# Designing a nanobody against a HicB-like antitoxin

Our target is the HicB-like antitoxin of toxin-antitoxin system domain-containing protein from Cyanophyceae.

Target sequence: MKYSILIQWSEEDQVYVASLPEWGKYARTHGETYEEALENAQEVLEDLVYAYQQTQKPLPQPQTLQLA

Starting nanobody, numbered sequentially along the chain: QVKLQQSGGGLVQPGGSLRLSCAASESIYKVHLYGWYRQAPGNQRELVATIFYNGPTVYADSVKGRFTISRDNAKNTVYLQMNNLEPGDTAVYYCNLRLHIEKGDVEDYWGQGTQVTVSS

Predicted starting complex, target first:
Amino acid sequence: MKYSILIQWSEEDQVYVASLPEWGKYARTHGETYEEALENAQEVLEDLVYAYQQTQKPLPQPQTLQLA
Amino acid sequence: QVKLQQSGGGLVQPGGSLRLSCAASESIYKVHLYGWYRQAPGNQRELVATIFYNGPTVYADSVKGRFTISRDNAKNTVYLQMNNLEPGDTAVYYCNLRLHIEKGDVEDYWGQGTQVTVSS
């Protein structure tokens, strides 16, 4: 899969937050480490793809890196 | 082992409403996704509505705007509010939770099913 995962530290929640930007600004999870946050994000991504396919919805287009 | 206990359902007239409940027997580790499926006679089981741990929802087009999925994490319970019911909504409804065991591996747990019949 070519979807993006952005991991940022949250001072408010004291965890790493992993966001899935192609799936909307509220598609996110967290972890106490980078590795945990990434693992949870990959699981959520799998479940999003699954749910979209099961409801016959087109998958969002991956936002791949575009450099000059 | 997680057990899913469903409640609600029954016979309702077209235009009516029902609320389904599904309670999990224990706290749900590594579950990001709850869902409601339905199966009418002669058809395959289809995903109707799903809700992620942090609140995002996905609906089948056939129920969007009429059905609402929600969850109460403190009670380990997911709900399906069904409004403006139509005869085409007649089916056995199953709740499901999708448990991640290992990288790439999932287990699905199913409730016992409840009949919803929309008939005049």
């Amino acid at each position: 899969m070519k979807y993006s995962i952005l991991i940022q530290w949250s001072e408010e929640d004291q965890v790493y937050v992993a966001s899935l930007p192609e799936w909307g600004k509220y598609a996110r999870t967290h972890g106490e480490t980078y590795e945990e946050a990434l693992e949870n994000a990959q699981e959520v991504l799998e479940d999003l793809v699954y749910a979209y396919q099961q409801t016959q919805k087109p998958l969002p287009q991956p936002q791949t890196l575009q450099l000059a | 082992q997680v057990k899913l206990q469903q409640s609600g359902g029954g016979l309702v007239q077209p235009g009516g409403s029902l609320r389904l409940s599904c309670a999990a027997s224990e706290s749900i580790y590594k579950v990001h996704l709850y869902g409601w499926y339905r199966q009418a006679p002669g058809n395959q089981r289809e995903l109707v509505a799903t809700i992620f741990y942090n609140g995002p929802t996905v609906y089948a087009d056939s129920v969007k705007g009429r059905f609402t999925i929600s969850r109460d994490n403190a009670k380990n319970t997911v709900y399906l509010q069904m409004n403006n019911l139509e005869p085409g909504d007649t089916a056995v409804y199953y709740c499901n939770l999708r448990l991640h065991i290992e990288k790439g591996d999932v287990e699905d747990y199913w409730g016992q099913g409840t009949q919803v019949t929309v008939s005049s």

Every structure and binding effect we discuss is a computer prediction, with nothing measured in the laboratory.

## 1. Y59N

We begin with Y59N in the nanobody's CDR2, and predicted binding is much weaker. Tyr59 hydrogen-bonds to the target's Lys57 through its backbone, which asparagine could also do. Yet the variant finds no reliable placement, so perhaps the ring supports the nanobody's own structure. We keep the starting design.

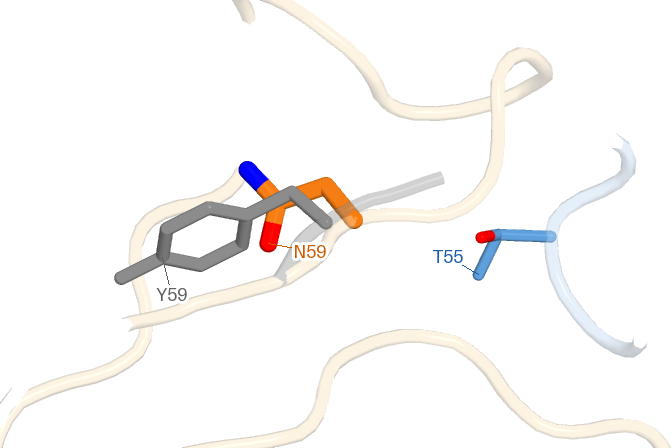
Y59N near the target's Thr55, with the old side chain gray, the new one orange and the target's residues blue. Throughout, dashed lines are the polar contacts of just the one model drawn; only those that persist from model to model count as bonds in the text.

## 2. F52Y, R98P and H100Q

Together, F52Y, R98P and H100Q are predicted to impair binding severely. In CDR2, Phe52 lies against the target's helical Val44, Asp47 and Leu48. In CDR3, Arg98 forms a salt bridge with the target's Asp47, and His100 hydrogen-bonds to it. The mutations disturb all three partners of that aspartate, but the resulting complex is too uncertain to show which matters most. We keep none.

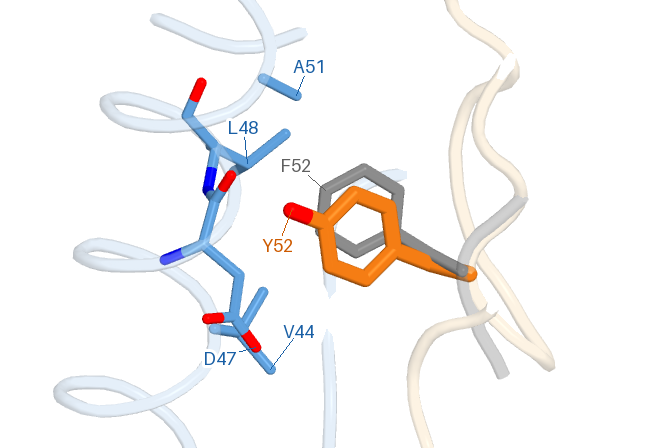
F52Y laid onto the earlier pose, beside the target's Val44, Asp47, Leu48 and Ala51.

## 3. Y53G

With Y53G in CDR2, we expect a far weaker binder. Tyr53 has no consistent contact with the target, and the variant has no dependable binding position, so the contacts offer no explanation. Tyrosine stays.

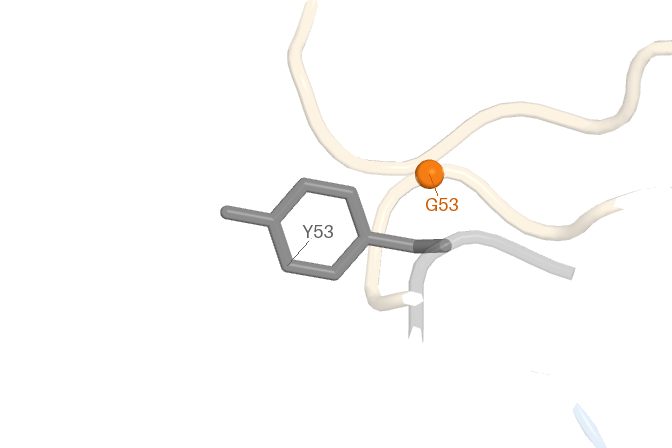
Y53G, with no target residue close enough to be drawn.

## 4. F52K

F52K is predicted to be very harmful. It puts a charge where the phenyl ring meets the target's Val44, Asp47 and Leu48. Lysine might pair with the aspartate, but no convincing complex emerges, probably because the valine and leucine call for a nonpolar partner. We set it aside.

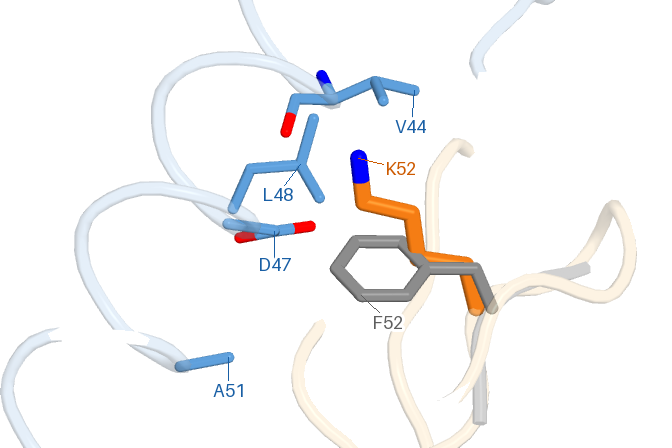
F52K laid onto the earlier pose, facing the target's Val44, Asp47, Leu48 and Ala51.

## 5. L33M

Now L33M, in CDR1: predicted binding is much stronger. Both side chains rest against the target's Asp47, while the nanobody's framework residue Leu47 gains a contact with the target's Ala51. Flexible, unbranched methionine may let the surfaces settle together, although the contact change is small for such an effect. This becomes the best design so far.

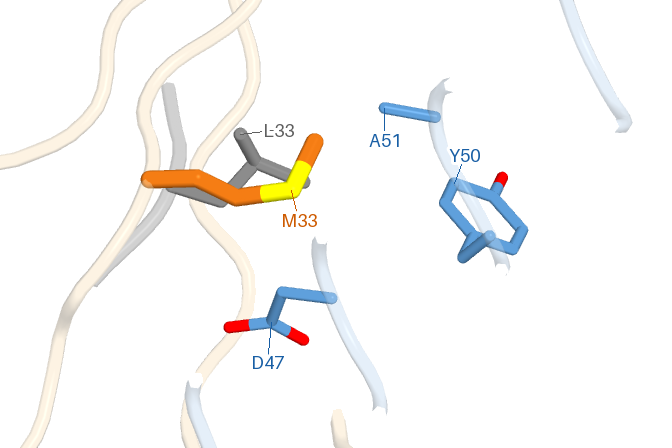
L33M beside the target's Asp47, Tyr50 and Ala51.

## 6. R98M

R98M is predicted to impair binding sharply. The nanobody's Arg98 pairs with the target's Asp47 and leans against Tyr50. Methionine offers a long chain without the charge, and the model can no longer place the nanobody with confidence. Positive charge plausibly matters beside this acidic helix, so we keep arginine.

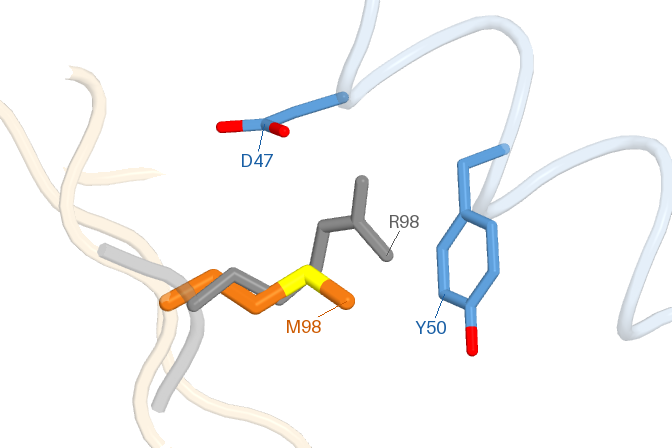
R98M laid onto the earlier pose, near the target's Asp47 and Tyr50.

## 7. F52I

F52I gives us what should be a stronger binder, according to the prediction. Phenylalanine touches the target's Val44, Asp47, Leu48 and Ala51, whereas isoleucine touches only Asp47 and Leu48.

Look at CDR1, though. Its Val31 now meets the target's Asn40, Glu43 and Val44, while its Tyr29 and Lys30 lose polar bonds to the target's Glu36, Glu39 and Asn40. A smaller hydrophobic residue may allow a closer fit that outweighs those losses. We carry Ile52 forward.

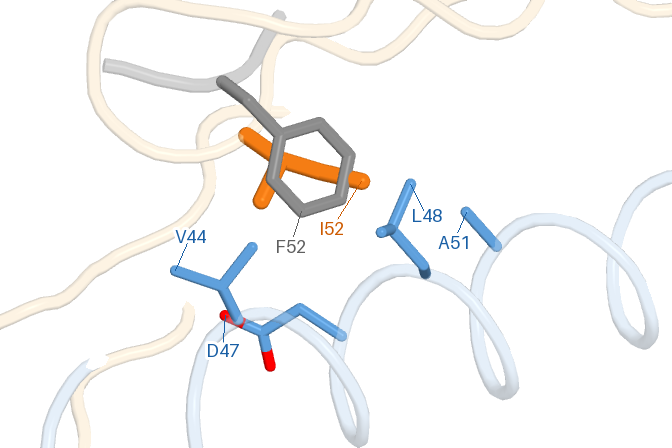
F52I against the target's Val44, Asp47, Leu48 and Ala51.

## 8. H100F

For H100F, predicted binding is far weaker. The nanobody's His100 nestles against the target's Glu43 and Asp47, hydrogen-bonding to the backbone of the first and also to the second. Phenylalanine keeps a ring but can make neither bond, which may explain why no reliable complex appears. Histidine remains.

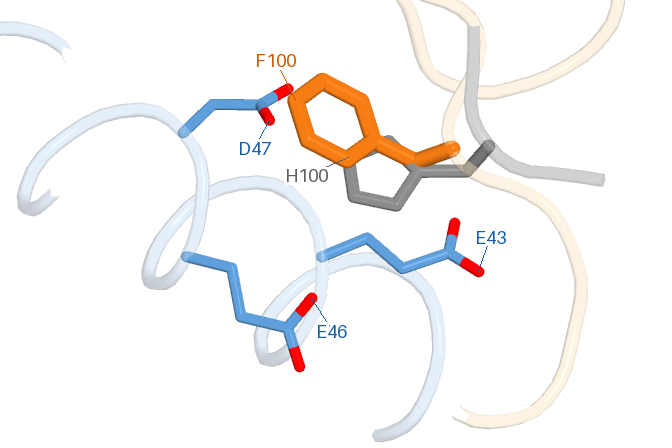
H100F laid onto the earlier pose, near the target's Glu43, Glu46 and Asp47.

## 9. Y53G, N54D and P56I

Three CDR2 mutations, Y53G, N54D and P56I, are together predicted to improve binding. Tyr53 by now touches the target's Thr29, while glycine only grazes Arg28 and Val44. Asn54 has no steady partner, but Asp54 lies along the target's strand from Arg28 to His30, making a backbone-to-backbone hydrogen bond with Arg28 and another hydrogen bond with His30. Ile56 keeps proline's contacts with the target's Ala27 and Leu48, dropping Tyr26.

Remember that Y53G alone was predicted to be very harmful in the starting design. Here glycine may help a reshaped loop reach the strand, though we cannot divide the credit. All three enter the best design so far.

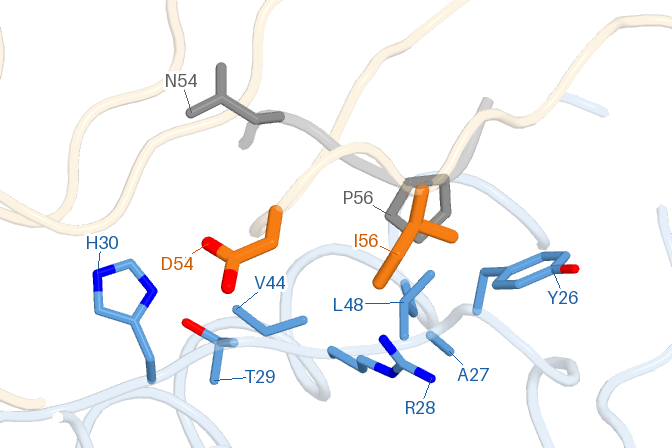
P56I and N54D beside the target's Ala27, Arg28, Thr29, His30 and Leu48.

## 10. T50N, D54F and Y59F

Combining T50N, D54F and Y59F in CDR2 is expected to give a much weaker binder. Asn50 contacts the target's Ala51 more fully than threonine does, and Phe59 preserves the backbone bond to Lys57. Phe54 still touches the target's Thr29 and His30 but loses both hydrogen bonds to the strand. That loss is a likely cause, though it isn't isolated. We keep none.

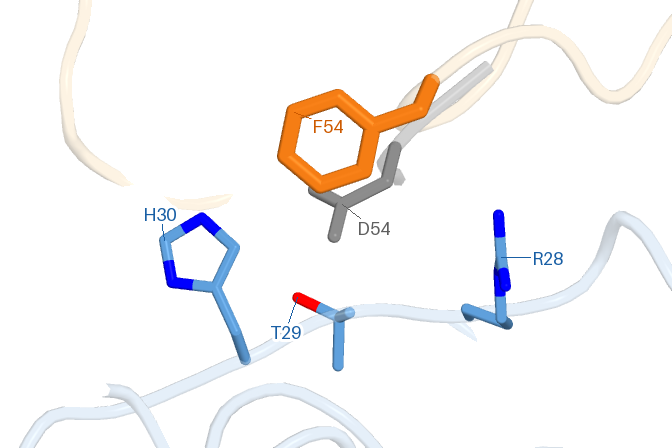
D54F beside the target's Arg28, Thr29 and His30.

## 11. I52L, V58M and Y59F

With I52L, V58M and Y59F, predicted binding is weaker. Each CDR2 residue keeps its target partners: Asp47 and Leu48 for position 52, Ala51, Tyr52 and Lys57 for position 58, and Lys57 for position 59. Elsewhere, the nanobody's Tyr37 gains a hydrogen bond to the target's Tyr50, and its Val31 leaves Glu43. These contacts don't clearly account for the decline, and we pass over the variant.

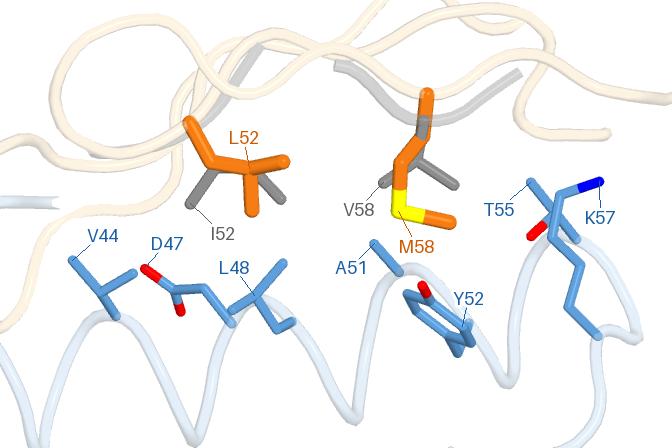
V58M and I52L near the target's Asp47, Leu48, Ala51, Tyr52 and Lys57.

## 12. G53S, I56V and V58W

G53S, I56V and V58W are jointly predicted to be very harmful. Where glycine made little contact, Ser53 hydrogen-bonds to the backbone of the target's Tyr26, and Val56 adds a contact with that residue. But Trp58 trades valine's partners, the target's Ala51, Tyr52 and Lys57, for Thr55 alone. The nanobody's Asp54 also loses its backbone bond to Arg28. The bulky ring or the loss of glycine may displace CDR2, and we keep neither these mutations nor Val56.

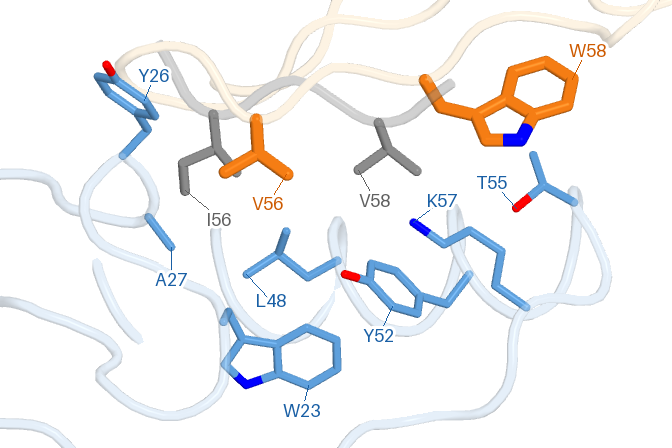
V58W and I56V near the target's Tyr26, Ala27, Leu48, Tyr52, Thr55 and Lys57.

## 13. I52F, V58Y and R98F

Next come I52F, V58Y and R98F, which are predicted to impair binding greatly. Rings replace the compact Ile52 and Val58 along the target's helix, and the charged Arg98 beside its Tyr50. Crowding or lost charge could be responsible, but there is no trustworthy complex to tell us. The best design so far stands.

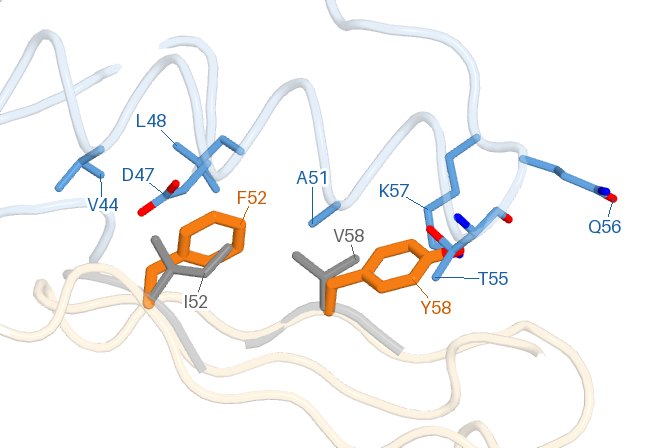
V58Y and I52F laid onto the earlier pose, near the target's Asp47, Leu48, Ala51 and Lys57.

## 14. V31K

V31K, in CDR1, is predicted to be harmless. Valine sits against the target's Asn40 and Glu43, while lysine merely brushes them and forms no salt bridge. The nanobody's Ile52 picks up the target's Val44, perhaps compensating. With no clear gain, valine stays.

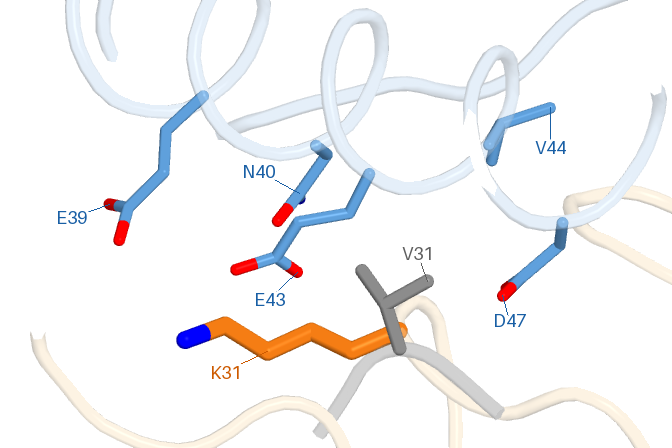
V31K near the target's Glu39, Asn40 and Glu43.

## 15. V58I

After V58I, predicted binding is essentially unchanged. Isoleucine retains the target's Tyr52 and Lys57 but loses Ala51. This CDR2 site seems to tolerate one extra carbon without benefiting from it, so we retain valine.

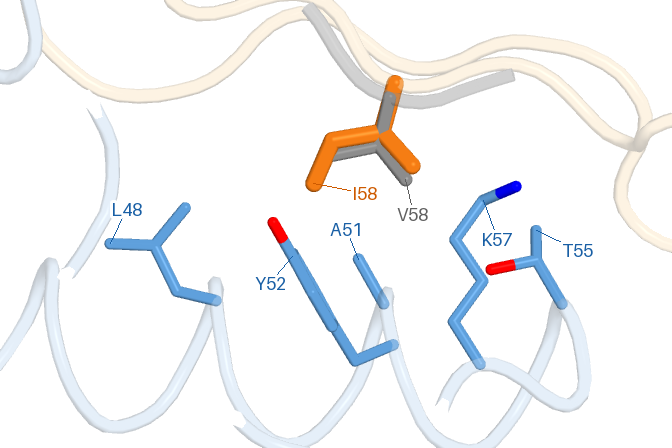
V58I beside the target's Ala51, Tyr52 and Lys57.

## 16. I56L

I56L is also predicted to be neutral. Leucine keeps the target's Ala27 and exchanges Leu48 for Tyr26. In CDR1, Lys30 gains salt bridges to the target's Glu39 and Glu43, while Val31 loses its contacts. The two arrangements appear about equivalent, and isoleucine stays.

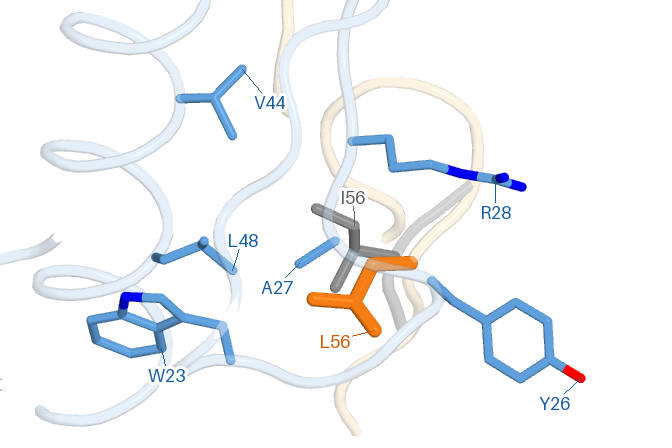
I56L near the target's Tyr26, Ala27 and Leu48.

## 17. D54N

D54N leaves predicted binding about the same. Like aspartate, asparagine hydrogen-bonds to the target's Arg28 backbone and to His30, and CDR1 shifts as in the previous step. This suggests that hydrogen bonding matters more here than negative charge. We keep Asp54.

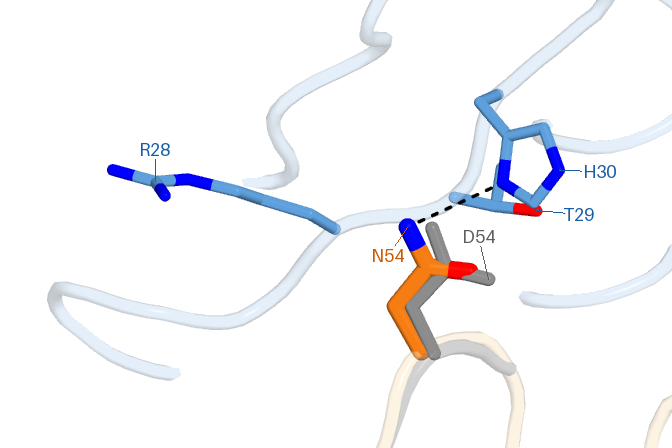
D54N along the target's Arg28, Thr29 and His30.

## What this target wants

The best design overall comes from step 9 and carries L33M, F52I, Y53G, N54D and P56I. It has a confidently modelled interface and is predicted to bind much more strongly than the starting nanobody.

Final sequence: QVKLQQSGGGLVQPGGSLRLSCAASESIYKVHMYGWYRQAPGNQRELVATIIGDGITVYADSVKGRFTISRDNAKNTVYLQMNNLEPGDTAVYYCNLRLHIEKGDVEDYWGQGTQVTVSS

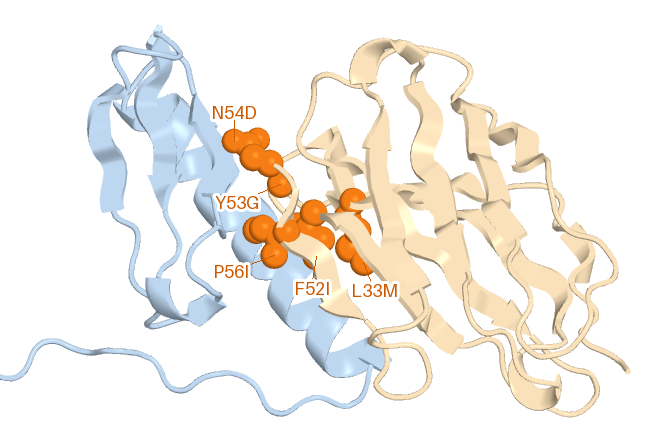
The final complex, with the target pale blue, the nanobody pale orange and side chains that differ from the start as orange spheres.

Along the target's helix, the predictions favor well-fitting nonpolar side chains on the nanobody: methionine at 33 against Asp47 and Tyr50, isoleucine at 52 against Asp47 and Leu48, and valine or isoleucine at 58 against Tyr52 and Lys57. The framework's Leu47 covers the end of that helix.

They also favor keeping the nanobody's polar partners: His100 for the target's Glu43 and Asp47, Arg98 beside Tyr50, and Asp61 and the Tyr59 backbone for Lys57. For the target's strand, they favor aspartate or asparagine at 54, in a loop with Gly53 and isoleucine or leucine at 56. Position 31 is more forgiving.

The predictions argue against lysine at 52, asparagine at 59, and nonpolar replacements for Arg98 or His100. Aromatic rings at 54 and 58 also look unfavorable, although we see them only alongside other mutations.